An antibody Fv against an enterococcal WxL domain

An arginine marked this site, sitting at the start of a strand just after a loop that carries an aspartate. It belonged to our target, a WxL domain-containing protein from an unclassified Enterococcus, possibly represented here by a single domain. Every structure and change in binding you will see was computed, and none was measured at the bench.

The target: MNFGRHAIQTKKSETWRATANGDQSAAATTGILRINDTRNRQKKWQVKVRQSTNWVNGTRTLPAAELRVQLGTVNSTFTDGRVVLPDNATIALQQNVEKNVVTLENAASTGGLTVNFSQFNLFVPEKTPKFQGQYRATVVWTVSDTP

The starting antibody: VH: QVQLQQSGADLVRPGASVKLSCTASGFTFTDFYMHWVKQRPEQGLEWIGRIDPEDGDTKYAPKFQDKATLTADTSSNTAYLQLSSLTSEDTAVYYCGRGLSLSSWGQGTTLTVSS VL: DIVMTQSQKLMSTSVGDRVSITCKASQIVYQNVAWYQQKPGQSPKPLIYLASNRYTGVPDRFTGSGSGTDFTLTINNVQSDDLADYFCLQYYKDPLTFGAGTKLELK

In silico complex, binder last:
Amino acid sequence: MNFGRHAIQTKKSETWRATANGDQSAAATTGILRINDTRNRQKKWQVKVRQSTNWVNGTRTLPAAELRVQLGTVNSTFTDGRVVLPDNATIALQQNVEKNVVTLENAASTGGLTVNFSQFNLFVPEKTPKFQGQYRATVVWTVSDTP
Amino acid sequence: QVQLQQSGADLVRPGASVKLSCTASGFTFTDFYMHWVKQRPEQGLEWIGRIDPEDGDTKYAPKFQDKATLTADTSSNTAYLQLSSLTSEDTAVYYCGRGLSLSSWGQGTTLTVSS
Amino acid sequence: DIVMTQSQKLMSTSVGDRVSITCKASQIVYQNVAWYQQKPGQSPKPLIYLASNRYTGVPDRFTGSGSGTDFTLTINNVQSDDLADYFCLQYYKDPLTFGAGTKLELK
Repeated sequence: MNFGRHAIQTKKSETWRATANGDQSAAATTGILRINDTRNRQKKWQVKVRQSTNWVNGTRTLPAAELRVQLGTVNSTFTDGRVVLPDNATIALQQNVEKNVVTLENAASTGGLTVNFSQFNLFVPEKTPKFQGQYRATVVWTVSDTP
Repeated sequence: QVQLQQSGADLVRPGASVKLSCTASGFTFTDFYMHWVKQRPEQGLEWIGRIDPEDGDTKYAPKFQDKATLTADTSSNTAYLQLSSLTSEDTAVYYCGRGLSLSSWGQGTTLTVSS
Repeated sequence: DIVMTQSQKLMSTSVGDRVSITCKASQIVYQNVAWYQQKPGQSPKPLIYLASNRYTGVPDRFTGSGSGTDFTLTINNVQSDDLADYFCLQYYKDPLTFGAGTKLELK
């Protein structure tokens, strides 16, 4: 995900959209989460996401920045089971705070679930210190099932 | 092919009890919830409850809590709906259904409660 | 209990038209909505699950959409065989609840 090159300012909050090369006029970067399950028994599983690092430029950070993920359509070949999504189909990540992406409950068939992500936005609050250089963060996705 | 075969139409008197059956084929019976739904022309579709055939666990809609009893027999792949203390309000078509999303339905059983 | 409201009890249409049948949940159900077709003297036929997924054998002119509280079943290029009652179901929370139905008829 590339949020582009931006000027240093701290007076106003900013939101930068991920695009292929960071260009804010270009189409948003999208994503797909695909889970396939061939077990033919009642099941529950969750996908969670966590930003495992700060936004880092050497020893400097963006301490209150949030990576915001917008969910799009959800498609399923499970003919049974219910799906739980985040409120307003959005996720806002802070460092080391685990967020739920999707839960499938009580499915008793084989199949697959696809969650589309329509955009990824980096929100930087006002009064966030910024320094010249490249900032990077790491995001960890976890899938767990409950036998 | 998934099939849910329900017992035939029944005519009963008020105050009696009745036990309706739904025999499943074409899938693993213990893998899916079995549901019962009541339909009257002016009242629409009403969910009665469900049973998990694997362990016999049941859930009921509040209005049917004291009217309906759901059981399942895994040796015959059959779900049962027992209705007690019958009144004219119990005259309806009763459907069984498979799975949380009611992905398959039986053909329905017409119950008539009449003096 | 979650109330599923189908505001239109009766809709008149012509063969070839596009028809949209709506269903509104009284509280959030995410995508846990199903749609059924029922003809007189028959059991309900499953059309859609998880708001937008067609069951095998359902023609692609049937399209489900929506999430949260507002759901729509759209029938493109209506055929005479599509004349029936249509019901939504929420299966997010117990008790499971159905809409009151929308009857589709020809003009």

H: and L: mark the antibody's heavy and light chains, and target residues, such as that arginine, R82, have no prefix. Numbering runs sequentially along each chain and follows no antibody scheme. Each step was built on and compared with the baseline, the best design up to that point.

Step 1. Predicted affinity following L:Y30K + L:Y49F turned out far lower. L:Y30 in CDR-L1 had rested on L85, and the framework residue L:Y49 on F78 and T79. The variant could not be placed reliably, so we could not separate the effect of the new charge from that of the missing hydroxyl.

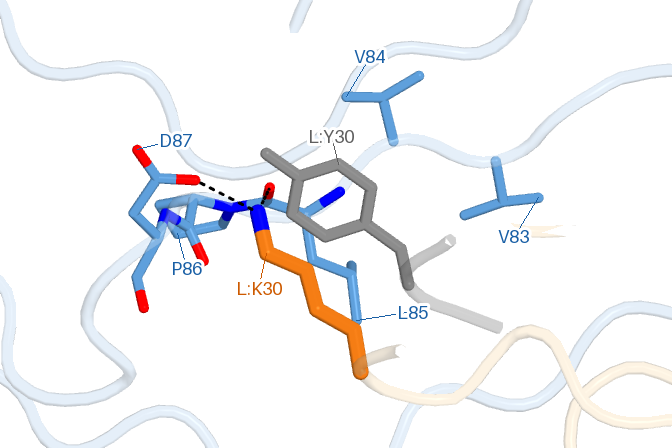
L:Y30K near V84, L85 and P86, with the old side chain gray, the new one orange and target residues blue. Throughout, dashed lines are the polar contacts of just the one model drawn; a bond that most other predictions lack is treated as absent in the text.

Step 2. L:Y49M + L:N53Y was strongly unfavorable for modelled binding. It replaced the ring against F78 and T79 with a flexible chain, and the CDR-L2 asparagine that hydrogen-bonded to the S76 backbone with a bulky ring. No trustworthy complex emerged to show which mattered.

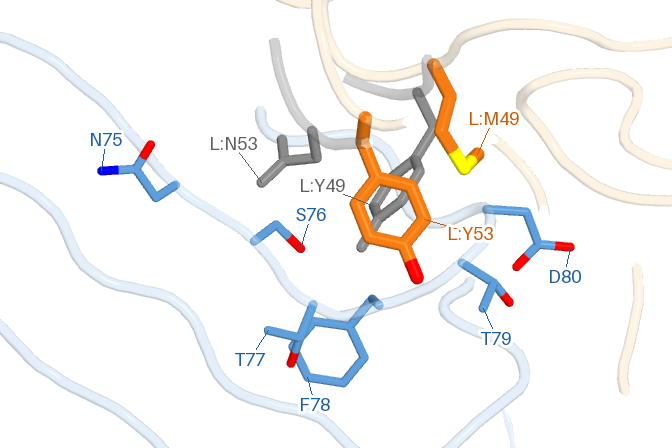
L:Y49M + L:N53Y near N75, S76, F78 and T79.

Step 3. What H:D31T + L:N53Y did, basically, was leave predicted binding as it was. In CDR-H1, H:D31 had only grazed the target, whereas threonine packed on R41 and made a backbone hydrogen bond to it. L:Y53 gave up the S76 bond but packed on and hydrogen-bonded to N75, while H:D52 and H:D55 gained salt bridges to R41 and K43, respectively. These extra contacts brought no net gain, so the baseline stayed. Still, L:Y53 could evidently be accommodated, which cast suspicion on L:Y49M in step 2.

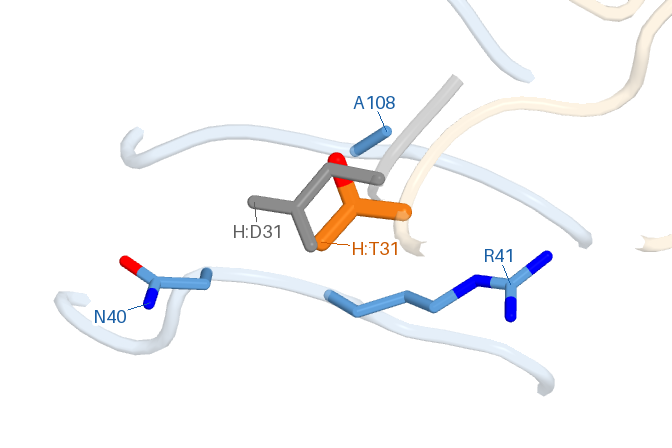
H:D31T beside N40, R41 and A108.

Step 4. Expected affinity after L:Q31W + L:Y49L came out much lower, with no dependable pose. L:Q31 in CDR-L1 had merely brushed V74 and L85. Leucine kept position 49 hydrophobic, but perhaps could not replace the tyrosine against F78 and T79, though the large tryptophan may also have contributed.

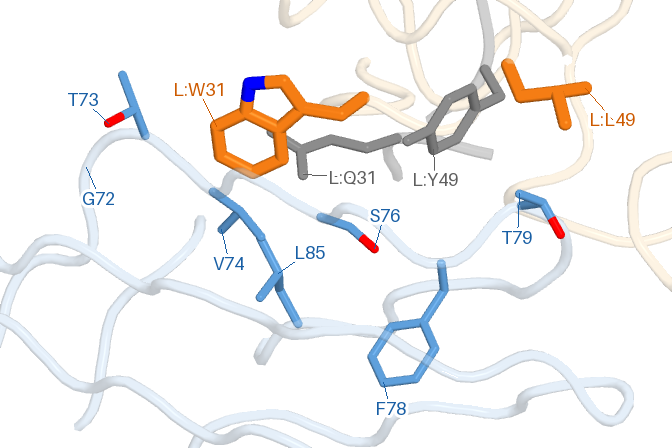
L:Q31W + L:Y49L near V74, F78, T79 and L85.

Step 5. For the computed interaction, H:G99Y + L:Y92W was very unfavorable. H:G99 in CDR-H3 had lain just within reach of D80, while L:Y92 in CDR-L3 packed on V84 and hydrogen-bonded to R82 through its backbone. Both mutations added bulk, so crowding was plausible, but the model offered no firm pose to check.

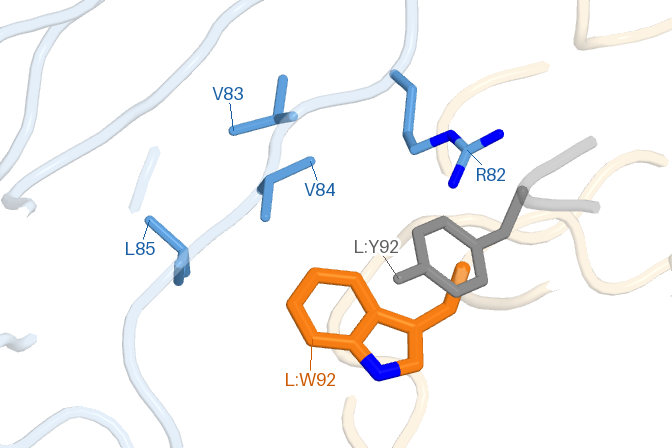
L:Y92W beside R82, V83 and V84.

Step 6. What H:G99H + L:Y91Q did was sharply reduce predicted binding, leaving the placement uncertain. The glycine near D80 again acquired a ring, and CDR-L3 lost the tyrosine that packed on R82. An aromatic face suits arginine's flat, charged end, and glutamine would be a poor substitute for that.

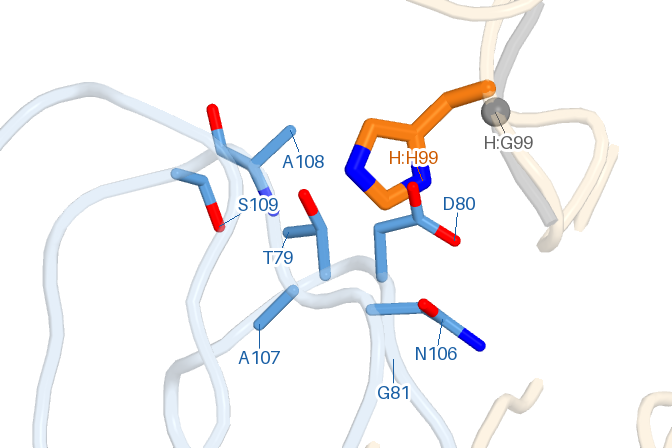
H:G99H, laid onto the baseline's pose, near D80, G81 and A108.

Step 7. Predicted affinity following L:N53F + L:K93Q turned out higher. Phenylalanine traded the S76 hydrogen bond for packing on N75. In CDR-L3, L:K93 had skimmed R82, and glutamine made no lasting contact, though removing a positive charge near an arginine may have helped. H:D52 also gained a salt bridge to R41. Neither mutation could take sole credit, and both entered the new baseline.

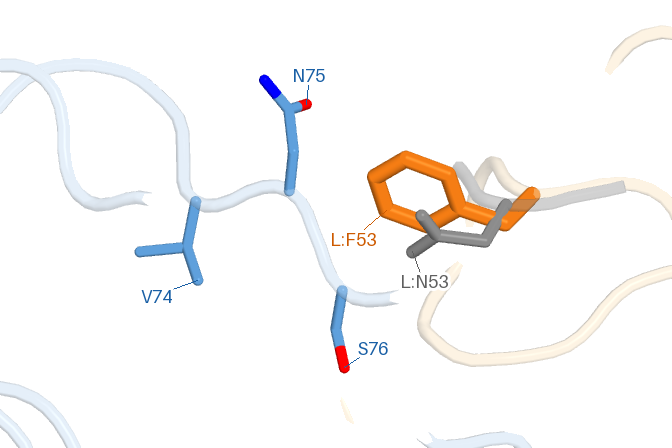
L:N53F beside V74, N75 and S76.

Step 8. H:T30I + L:Y91M proved highly unfavorable in the model, which found no convincing complex. In this baseline, both H:T30 in CDR-H1 and L:Y91 made backbone hydrogen bonds, to R41 and R82 respectively. Such bonds can survive a side-chain swap, so I would sooner suspect the loss of the tyrosine's packing on R82.

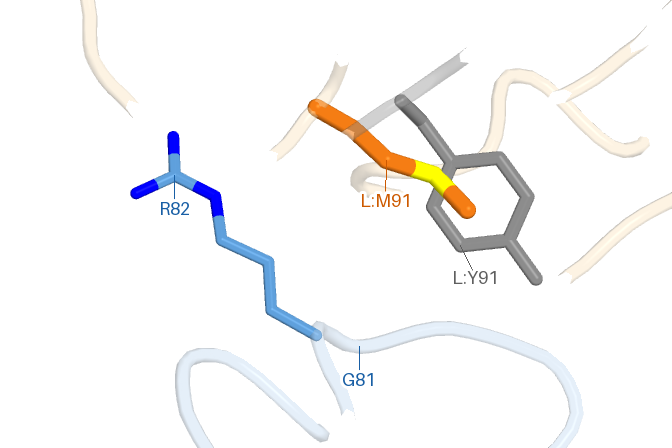
L:Y91M beside G81 and R82.

Step 9. What H:Y33I + L:Y30G did was boost predicted binding, and both mutations were carried forward. Isoleucine in CDR-H1 kept the packing on N106 but lost the tyrosine's hydrogen bond to it. Glycine gave up L85 and held no steady contact. Those losses did not explain the gain, but they suggested that neither tyrosine was essential, and that lost L85 packing alone was unlikely to account for step 1.

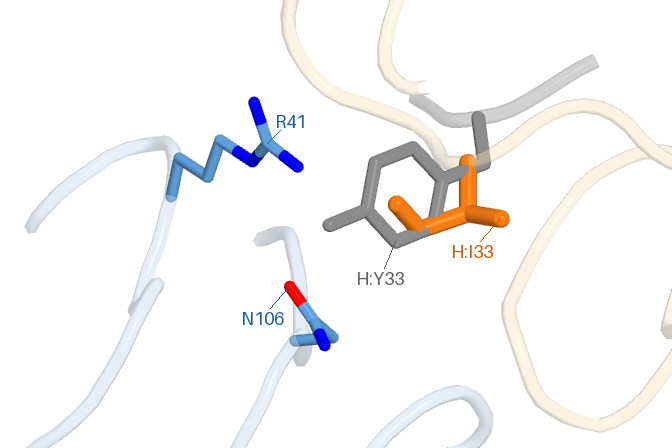
H:Y33I near R41 and N106.

Step 10. Modelled affinity with L:Y91T + L:Y92W fell steeply, and no reliable pose remained. Both tyrosines had hydrogen-bonded to R82 through their backbones, with L:Y91 packing on that arginine and L:Y92 on V84. Shrinking one while enlarging the other may have disturbed how CDR-L3 cradled this strand.

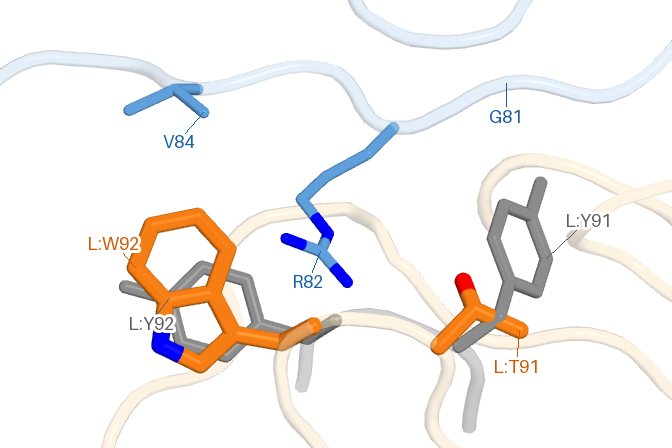
L:Y91T + L:Y92W beside G81, R82 and V84.

Step 11. H:D52F + L:Y91L was strongly unfavorable for predicted binding, with the complex left unresolved. H:D52 in CDR-H2 had formed salt bridges with R41 and K43, which phenylalanine cannot do. Leucine meanwhile removed the ring on R82, so either mutation could have been responsible.

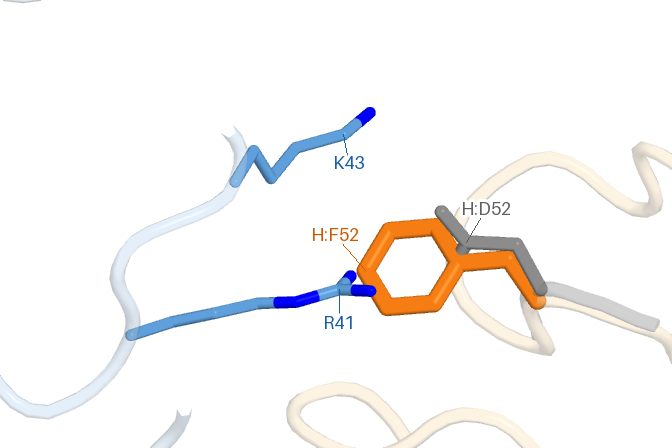
H:D52F, laid onto the baseline's pose, near R41 and K43.

Step 12. What H:D52I + L:L50M did was greatly weaken computed binding, again without a credible pose. The acid facing R41 and K43 became hydrophobic, and the CDR-L2 leucine on V83 became a more flexible methionine. Lost charge pairing would fit both this step and the previous one, though neither isolated it.

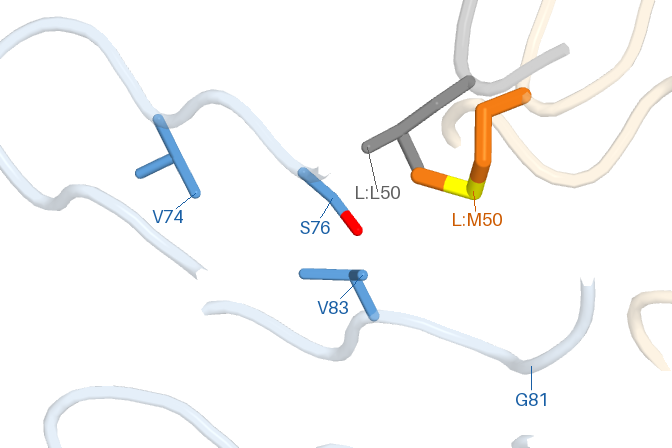
L:L50M near V74, S76 and V83.

Step 13. Predicted affinity following L:Q31W + L:Y49M turned out lower. By now L:Q31 packed on T73 and V74 and hydrogen-bonded to the V74 backbone; tryptophan packed on V74 and L85 without that bond. Methionine kept the contact with T79 but lost the bond L:Y49 now made to the S76 backbone. Elsewhere, L:F53 left N75, and backbone bonds from H:L100 and H:S101 to D80 replaced the bond from H:S103. Hydrophobic contact apparently did not make up for polar groups reaching the target's backbone.

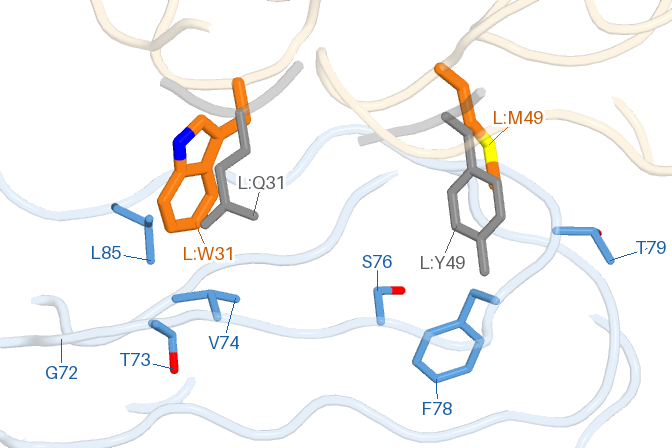
L:Q31W + L:Y49M near T73, V74, S76, T79 and L85.

Step 14. In the prediction, H:F32L + L:D94S was very unfavorable for binding. H:F32 in CDR-H1 had packed on both D80 and A108, and leucine reached only A108. Serine removed the salt bridge from L:D94 in CDR-L3 to R82. H:R50 no longer sat close to R82, but any relief of that like-charge repulsion was apparently outweighed.

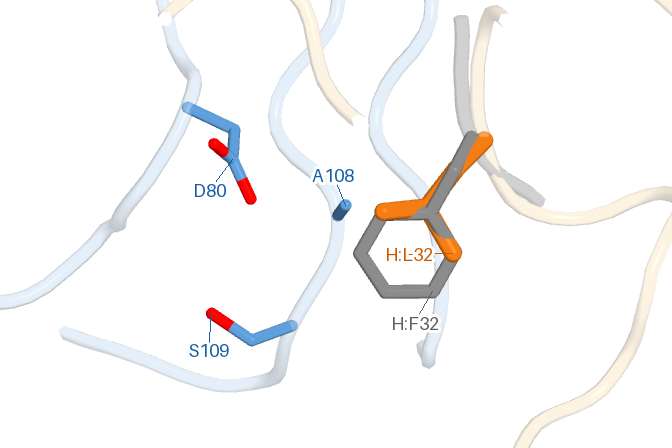
H:F32L beside D80, A108 and S109.

Step 15. What H:G99N + L:L50Y did was cut expected binding severely. Asparagine packed on D80, while tyrosine kept V83, added S76 and hydrogen-bonded to the V74 backbone. However, L:Q31 lost its hold on V74. H:L100 gained packing on G81, and the bonds to D80 rearranged as in step 13. The larger side chains seemed to displace existing contacts, a reminder that new contacts need not mean a better interface.

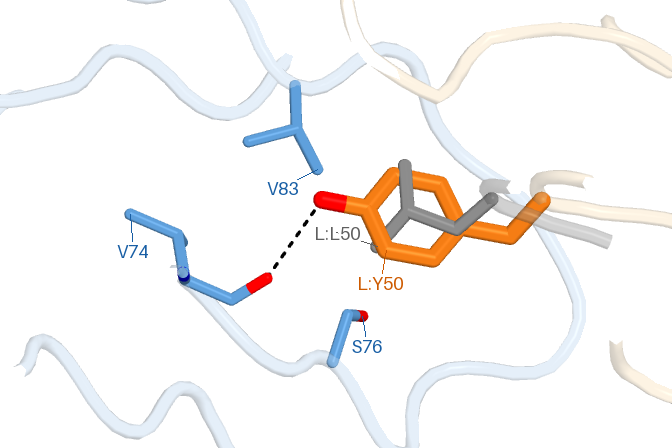
L:L50Y beside V74, S76 and V83.

Step 16. Computed affinity after L:L50A + L:L96M was lower. Alanine lost the packing on V83, while methionine in CDR-L3 only grazed R82, as leucine had. H:L100 picked up G81, but L:Q31 lost V74 and L:F53 lost N75. I would infer that L:L50 helped seat its neighbors against the target.

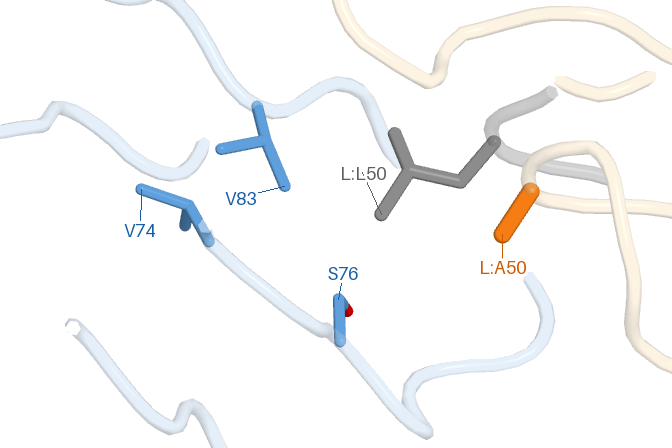
L:L50A beside V74, S76 and V83.

Step 17. H:S101D + L:Q31M was heavily unfavorable for modelled binding and gave no secure pose. H:S101 in CDR-H3 had hydrogen-bonded to D80 and the T79 backbone, so aspartate would probably set one acid against another. Methionine also lacked the amide that could bond to the V74 backbone.

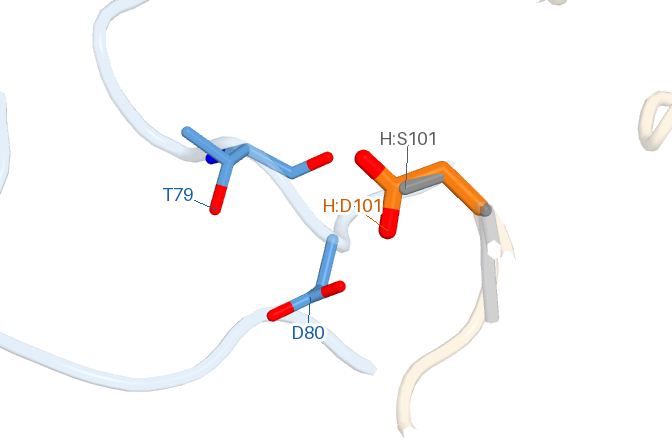
H:S101D, laid onto the baseline's pose, near T79 and D80.

The best design was therefore the baseline from step 9, carrying H:Y33I + L:Y30G + L:N53F + L:K93Q. It was predicted to bind far better than the starting antibody, with moderate confidence in the interface.

Its sequence: VH: QVQLQQSGADLVRPGASVKLSCTASGFTFTDFIMHWVKQRPEQGLEWIGRIDPEDGDTKYAPKFQDKATLTADTSSNTAYLQLSSLTSEDTAVYYCGRGLSLSSWGQGTTLTVSS VL: DIVMTQSQKLMSTSVGDRVSITCKASQIVGQNVAWYQQKPGQSPKPLIYLASFRYTGVPDRFTGSGSGTDFTLTINNVQSDDLADYFCLQYYQDPLTFGAGTKLELK

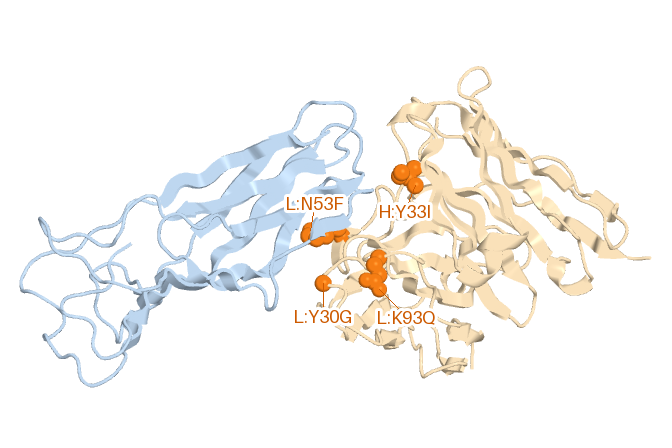
The final complex, with the target pale blue, the antibody pale orange and side chains that differ from the start as orange spheres.

So what did this target want? Mutations always came in pairs, so these preferences are inferences. Around R82, the predictions favored a tyrosine at L:91 for packing, an acid at L:94 for a salt bridge, and the tyrosine at L:92 on V84. The basic R41 and K43 were met by acids at H:52, H:54 and H:55. D80 suited small hydroxyl side chains at H:101 and H:103, with phenylalanine at H:32 and glycine at H:99.

From T73 to V83, the predictions favored glutamine at L:31 and tyrosine at L:49 to reach the backbone, and leucine at L:50 on V83. The gains came with phenylalanine at L:53 on N75 alongside a neutral L:93, and with isoleucine at H:33 on N106 alongside glycine at L:30. The predictions argued against replacing the tyrosines at L:49, L:91 or L:92, resizing L:50, adding a side chain at H:99, removing the acids that paired with R41, K43 and R82, or placing a new acid beside D80.